# Substitutions in a minibinder against a Streptomyces C40 family peptidase

The target was a C40 family peptidase from Streptomyces, possibly a single domain of it.

Target sequence: LGDDSSASGRAAAAFSAAQSKIGSPYVYGASGPSSYDCSGLTSWAYAQAGVSIPRTSEAQAGIGTRLTRSQLQVGDLVFFFNDLHHVGLYAGNGQILHAPRTGTVVRYESMDTIGGPFMFGVRV

Starting minibinder: MSLIEQIMEVVEKAIKAEDKEAFAKYEKEAARLAREALASGEKISDEQRERLRKLAKAFLQRAEELISDSAEDAPLAYAVQGLMRRLDRIIEQ

Folding the sequences together gives this model.
């Protein structure tokens, strides 16, 4: 891996941290260590990489330059729905790693099956 | 009646809904009102904020009782997530 303080190093560390939480239940408002909502997982993951990002999905959407789908790299934040109420970590190959919704667990999922439009990505 | 008061009235109906269909109907109406309230910039009083916070918690609890992890329920689950975000934004203004 590259420099841990670089964007690619931070993203790789955050993604690795989020992978360690696969299977954790979704709970609205939760940010770890045992349960997560969508932006709780992303904020927790980046905190493990030494980076503080905002707690809410809408605030996270504003922290950087918007990326198109073709510009996404592993660990980028990816946002869904017109009001930006859902976020996950890009996992490559059109997949995300996220805490989806009530009744589910932290898992991989295709960006095409989220049930709302992909809006843009953000590189932390 | 203000948009915030209308939201609380409809959320209360969603909390009392007997089944998923009735719940979804009131969720959709509350979501519409919450979008309008945020767009209008209507100010929330401290009393309204405390009441809405309690109602939002109860609403989420009812949603968790009614919504399964099935793919069939995913659209409603994401709608609830969106409404919760809007309610929290109103509360936090």
């Amino acid at each position: 891996l590259g420099d841990d303080s670089s964007a690619s190093g931070r993203a790789a560390a955050a993604f690795s941290a989020a992978q360690s939480k696969i299977g954790s239940p979704y709970v609205y408002g939760a940010s770890g260590p045992s349960s997560y909502d969508c932006s709780g997982l992303t904020s927790w993951a980046y905190a493990q990489a030494g980076v503080s990002i905002p707690r809410t999905s809408e605030a996270q959407a504003g922290i950087g330059t918007r990326l198109t789908r073709s510009q996404l790299q592993v660990g980028d934040l990816v946002f869904f729905f017109n009001d930006l109420h859902h976020v996950g970590l890009y996992a490559g190959n059109g997949q995300i790693l996220h805490a989806p919704r009530t009744g589910t667990v932290v898992r991989y999922e295709s960006m095409d099956t989220i049930g709302g439009p992909f809006m843009f990505g953000v590189r932390v | 009646m203000s948009l915030i008061e209308q939201i609380m009235e409809v959320v209360e109906k969603a909390i009392k809904a007997e089944d998923k269909e009735a719940f979804a109907k009131y969720e959709k109406e509350a979501a519409r009102l919450a979008r309008e309230a945020l767009a209008s910039g209507e100010k929330i009083s401290d009393e309204q904020r405390e009441r809405l916070r309690k109602l939002a918690k109860a609403f989420l609890q009812r949603a968790e009782e009614l919504i399964s992890d099935s793919a069939e329920d995913a659209p409603l689950a994401y709608a609830v997530q969106g409404l919760m975000r809007r309610l929290d934004r109103i509360i936090e203004q």

All structures and binding changes described here were predicted computationally, not observed in experiments.

1. Tyr78Gln, in the binder's fourth helix, was predicted to be strongly detrimental. The tyrosine had packed against the target's Phe81, His85, His86, Pro100, Arg101 and Ile114. The variant could not be placed reliably, suggesting that this partly nonpolar pocket needed a broad ring.

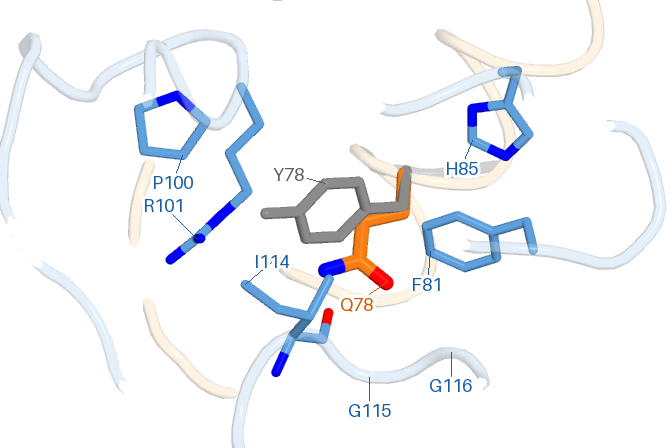
Tyr78Gln overlaid on the earlier pose near target Phe81, Pro100, Arg101 and Ile114, with the old side chain gray, the new one orange and target residues blue. These views use one predicted model apiece and draw its polar contacts as dashes; only those that persist from model to model count as bonds in the text.

2. Gly82Leu, in the same helix, greatly weakened predicted affinity. The glycine had only grazed the target's Asp83 and His85, and leucine left the binding mode uncertain. There was probably little room for a side chain here.

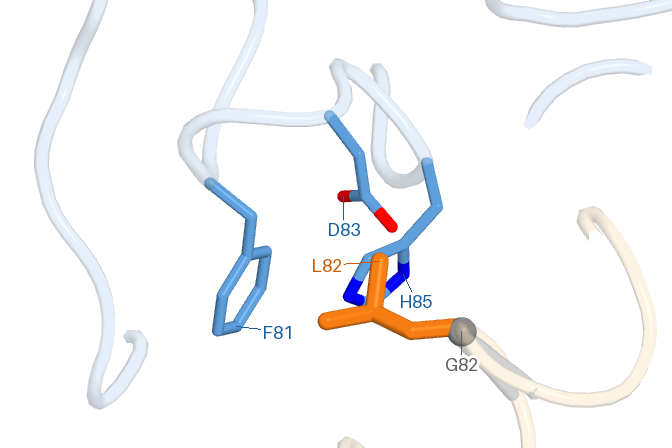
Gly82Leu overlaid on the earlier pose beside target Phe81, Asp83 and His85.

3. For Ala74His, Tyr78Trp and Arg89Lys together, all in helix 4, binding was expected to fall sharply. His74 added a hydrogen bond to alanine's packing on target Arg101, and Lys89 brushed target Glu58, where arginine had made no lasting contact. Trp78 reached target Gly115 but lost His85, while binder Arg85 left target Thr56. The larger ring may have fitted poorly, although no substitution could be blamed individually.

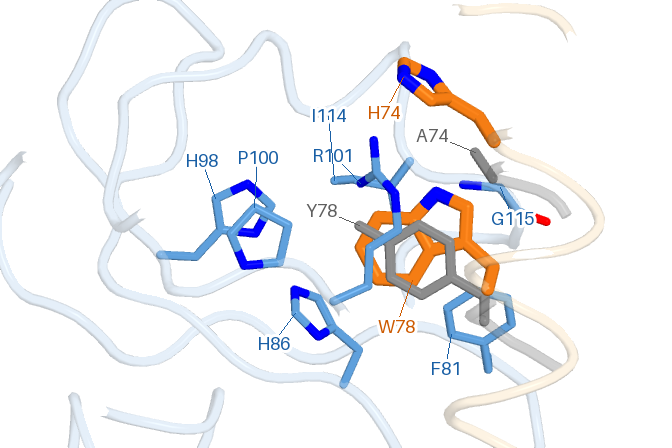
Tyr78Trp and Ala74His with target Phe81, His86, Arg101, Ile114 and Gly115.

4. As a result of Tyr78His, much predicted affinity was lost. Histidine still lay against the target's Phe81, His86 and Ile114 and formed backbone-mediated hydrogen bonds with His85 and Ile114, but no longer packed on Pro100 or Arg101. Polar contacts apparently could not replace tyrosine's fuller occupation of the pocket.

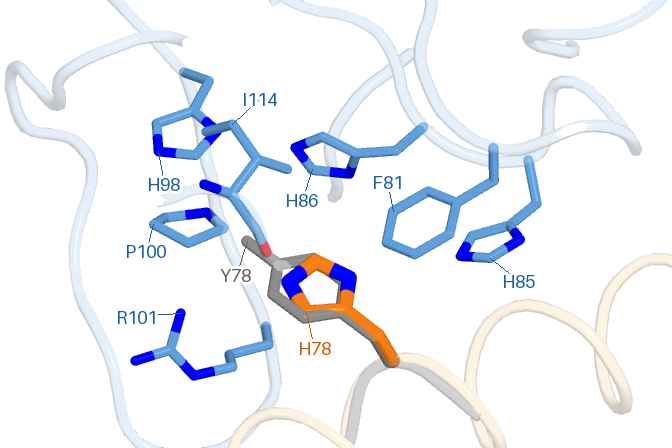
Tyr78His among target Phe81, His85, His86, Pro100, Arg101 and Ile114.

5. Given Gln81Tyr, the variant was expected to fall far short of the best design so far, still the starting one. This helix 4 glutamine had packed on target Tyr26 and hydrogen-bonded to His86. Tyrosine gave up that bond, contacting the target's Tyr26, Tyr28, Arg101 and Thr102 instead. Binder Met84 lost its hydrogen bond to target Tyr28 and binder Arg85 its packing there, so the ring probably disturbed its neighbours.

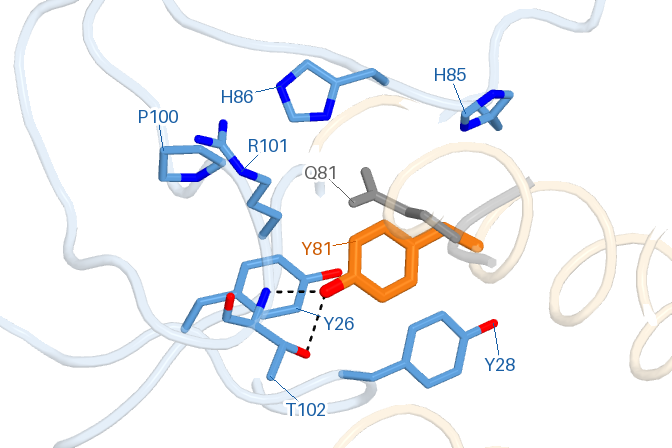
Gln81Tyr with target Tyr26, Tyr28, His86, Arg101 and Thr102.

6. The predicted verdict on Gly82Arg was unfavorable. Arginine hydrogen-bonded to target His85, which glycine had scarcely reached. However, binder Tyr78 lost target Pro100, binder Arg85 lost target Thr56, and the loop preceding helix 4 rearranged its contacts. As with leucine, added bulk seemed to prevent the helix from seating properly.

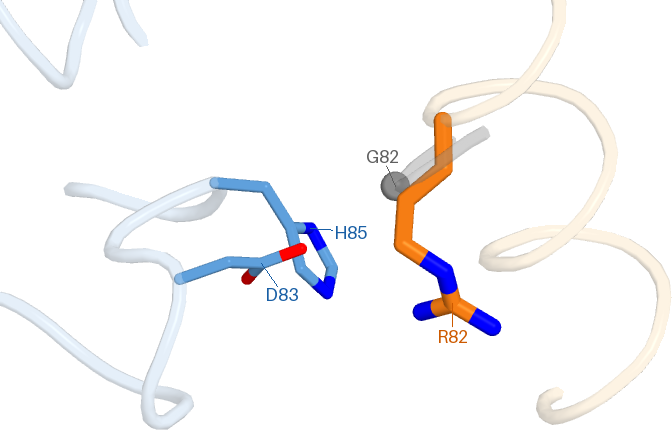
Gly82Arg beside target Asp83 and His85.

7. Arg85Lys, also in helix 4, markedly weakened predicted affinity. Arginine had packed on the target's Tyr28, Thr56, Glu58 and His85 and formed a salt bridge with Glu58. Lysine retained Tyr28 and His85 and hydrogen-bonded to Tyr28 and Ser57, but lost Thr56 and the salt bridge. Arginine's reach and flat guanidinium group therefore appeared to matter beyond its charge.

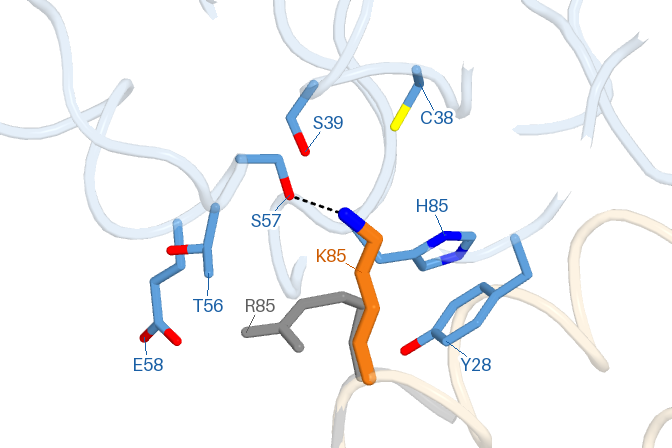
Arg85Lys with target Tyr28, Thr56, Ser57, Glu58 and His85.

8. For Leu60Ile and Glu64His in helix 3, combined with Ala74Leu in helix 4, the model expected binding to drop steeply. The original residues had rested on the target's Tyr28, Thr102 and Arg101, respectively. No dependable complex emerged, so the cause could not be located.

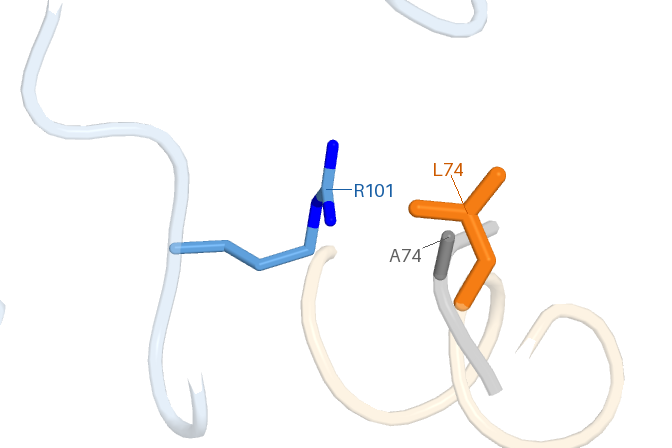
Ala74Leu beside target Arg101.

9. Asp88Phe brought a large predicted loss of affinity. This aspartate, late in helix 4, had hydrogen-bonded to target Tyr28, and the variant's placement was uncertain. Phenylalanine cannot supply that side-chain bond, which suggested that Tyr28 needed a polar partner here.

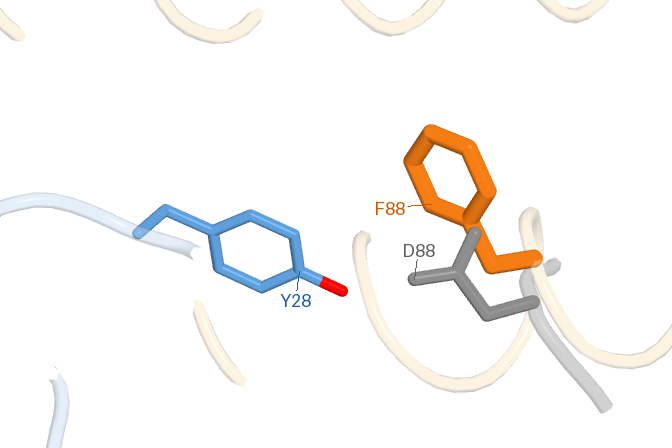
Asp88Phe beside target Tyr28.

10. With Met84Trp, the variant was expected to bind far less well than the best design so far. Methionine, one helical turn before Asp88, had packed on target Tyr28 and shared a backbone-mediated hydrogen bond with it. Tryptophan yielded no trustworthy pose, perhaps because its rigid rings could not mould around the tyrosine as a flexible chain could.

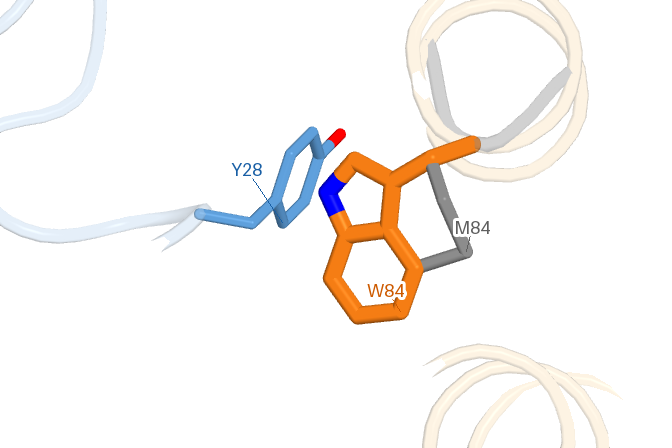
Met84Trp overlaid on the earlier pose beside target Tyr28.

11. Ala77Glu, in helix 4, was judged highly detrimental to predicted binding. Glutamate kept alanine's packing on target Arg101 and added hydrogen bonds to Thr102, but binder Tyr78 lost its packing on target His85 and Arg101. The longer side chain may have crowded the target loop bordering the tyrosine's pocket.

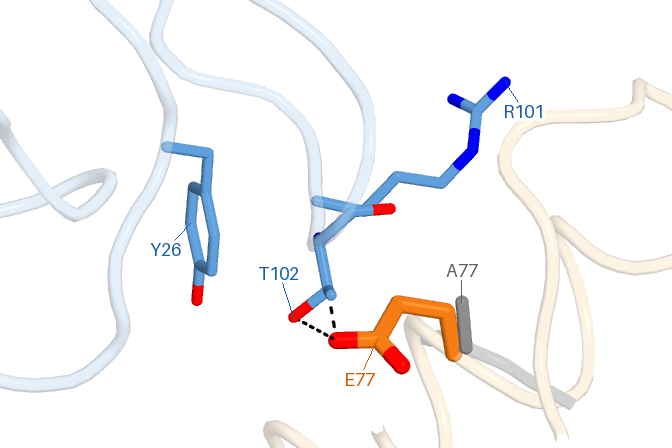
Ala77Glu with target Tyr26, Arg101 and Thr102.

12. Glu64Asp, Ser70Pro and Gln81Glu together improved predicted affinity, and this variant became the best design so far. Asp64 hydrogen-bonded to target Thr102, where glutamate had only packed. In the loop before helix 4, serine had skimmed target Arg101, whereas Pro70 made a backbone-mediated hydrogen bond with it and packed on Gly103. Glu81 hydrogen-bonded to the target's Tyr26, His85 and His86, extending glutamine's bond to His86. A carboxylate plausibly suited these donors, and proline may have stiffened the loop, but their contributions were not separated.

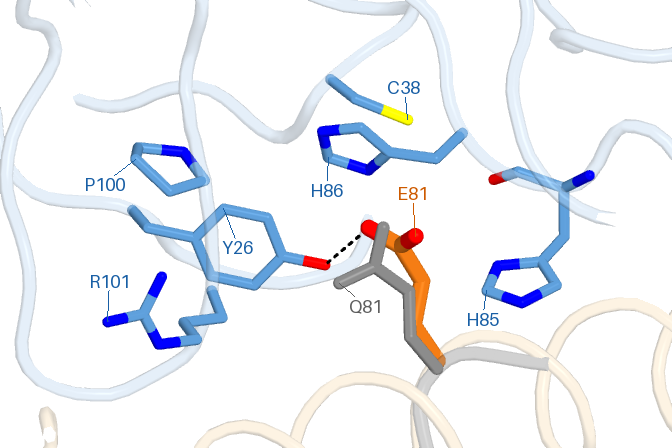
Gln81Glu with target Tyr26, His85 and His86.

13. For Pro70Leu, Ala71Tyr and Gly82Val, binding was expected to decline heavily. The loop proline had engaged target Arg101 and Gly103, while Ala71 lay loosely against target Arg101 and Gly82 against target Asp83 and His85. The complex could not be modelled with confidence. Crowding at position 82 would fit the earlier variants, although either loop substitution might have contributed.

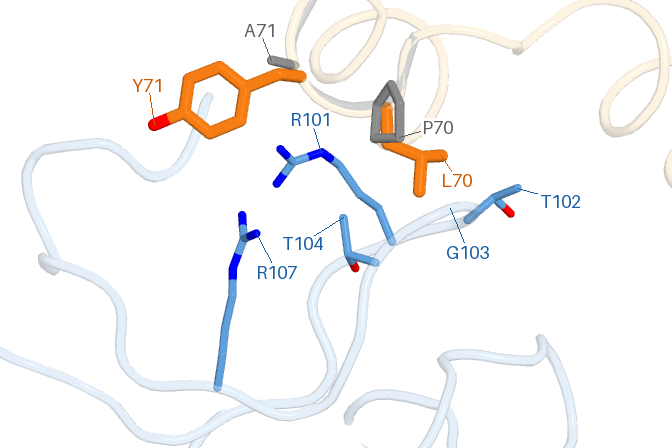
Pro70Leu and Ala71Tyr overlaid on the earlier pose near target Arg101, Gly103 and Arg107.

14. Arg85His cost a great deal of predicted affinity. The new histidine still contacted the target's Tyr28 and His85, but lost Thr56 and exchanged the salt bridge to Glu58 for a hydrogen bond. Shorter and largely neutral, it seemed to lack the same interactions as lysine.

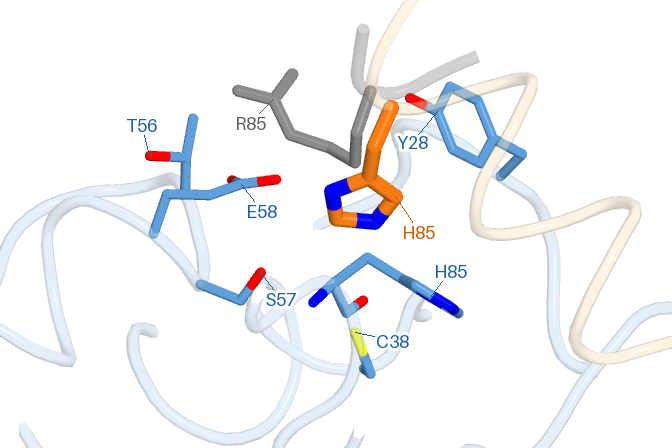
Arg85His with target Tyr28, Thr56, Glu58 and His85.

15. Given Ala71Glu, the variant was expected to surpass the best design so far, and it was carried forward. Where alanine had only brushed target Arg101, glutamate formed salt bridges with both Arg101 and Arg107. Binder Pro70 also gained packing on target Thr104, and binder Tyr78 on target His85. An acid on this loop probably complemented a positive patch that had been underused.

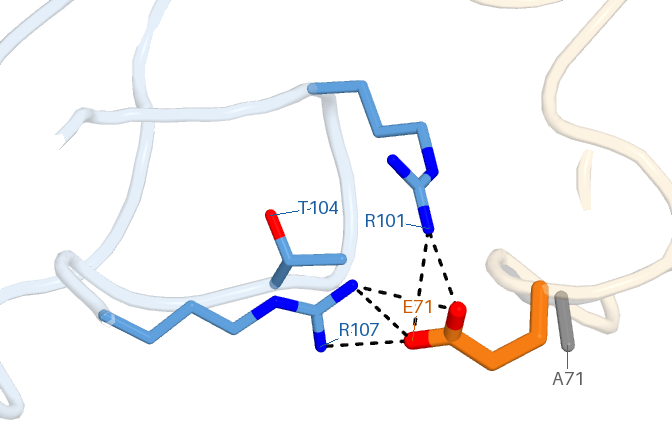
Ala71Glu with target Arg101, Thr104 and Arg107.

16. Ala77Gly was predicted to be beneficial and was also retained. Glycine kept little of alanine's contact with target Arg101. Binder Arg85 gained a hydrogen bond to target Tyr28, while binder Tyr78 lost packing on target His85 and Pro100, and binder Arg86 on target Asp83. These contacts did not clearly explain the gain, though relief of crowding would agree with the glutamate result.

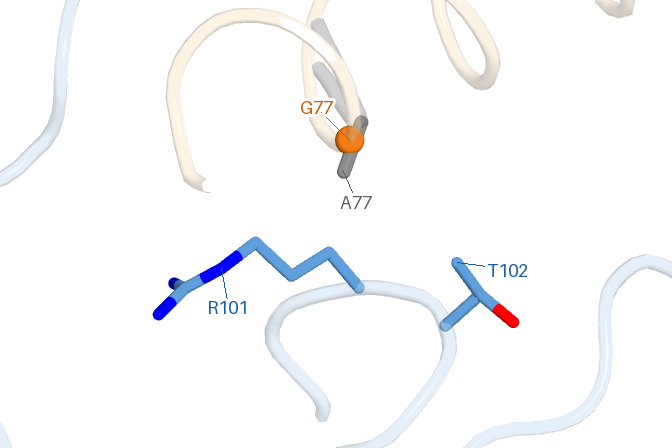
Ala77Gly beside target Arg101 and Thr102.

17. Ile67Phe, in the loop after helix 3, severely weakened predicted affinity. Both side chains packed on target Thr102, but binder Pro70 lost target Thr104 and binder Arg85 lost its hydrogen bond to target Tyr28. The ring may have shifted the binder while reaching no new partner.

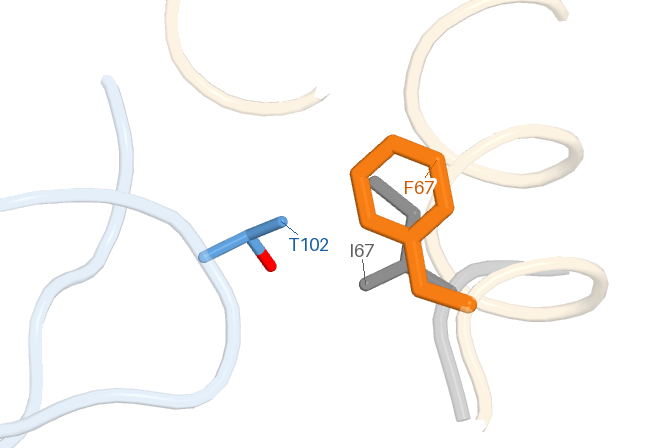
Ile67Phe beside target Thr102.

18. For Glu71Met, Glu81Ile and Arg85Leu together, the model expected a steep fall in binding and found no reliable pose. The original residues had formed salt bridges with the target's Arg101, Arg107 and Glu58 and hydrogen bonds with its Tyr26, Tyr28, His85 and His86. Nonpolar side chains could supply none of these, a likely explanation for the combined loss.

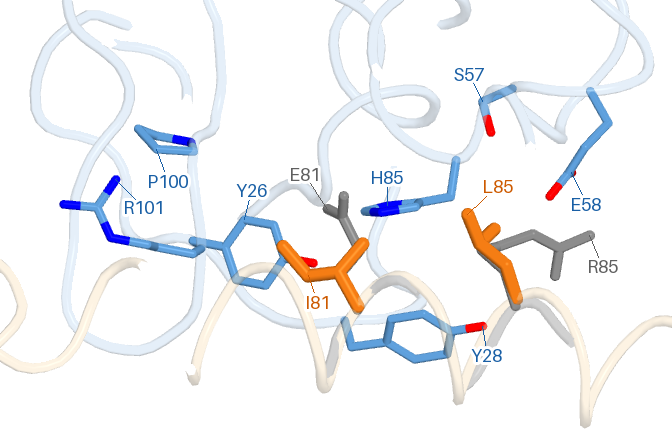
Glu81Ile and Arg85Leu overlaid on the earlier pose near target Tyr26, Tyr28, Glu58 and His85.

The best design overall was variant 16, carrying Glu64Asp, Ser70Pro, Ala71Glu, Ala77Gly and Gln81Glu. Its interface was modelled with confidence, and it was predicted to bind far better than the starting design.

Final minibinder: MSLIEQIMEVVEKAIKAEDKEAFAKYEKEAARLAREALASGEKISDEQRERLRKLAKAFLQRADELISDPEEDAPLGYAVEGLMRRLDRIIEQ

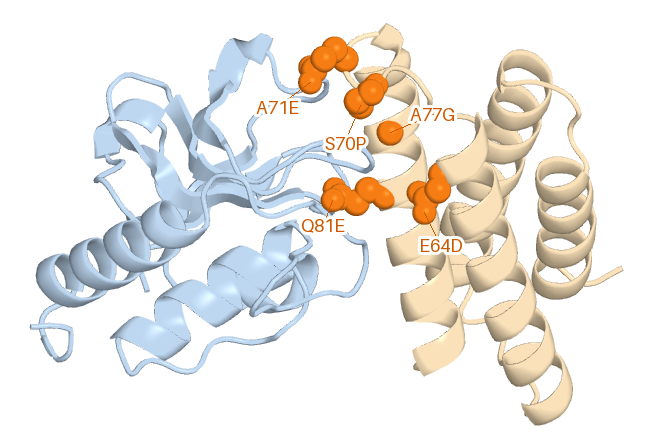
The final complex, with the target pale blue, the binder pale orange and side chains differing from the start as orange spheres.

The predictions favored an interface carried by helix 4 and the preceding loop. The binder needed tyrosine at 78, in the pocket formed by the target's Phe81, His86, Arg101 and Ile114, and arginine at 85, reaching from target Tyr28 to Glu58. Flexible Met84 and polar Asp88 on the binder also suited target Tyr28. Glutamate was favored at 71, facing target Arg101 and Arg107, and at 81, facing target Tyr26, His85 and His86, although the latter was tested only alongside Asp64 and Pro70.

Glycine was preferred at binder positions 77 and 82. The predictions argued against adding bulk there, introducing aromatic rings at 67, 81, 84 or 88, and replacing Tyr78 or Arg85 even with similar residues. New hydrogen bonds were generally not favored when they came at the expense of these central contacts.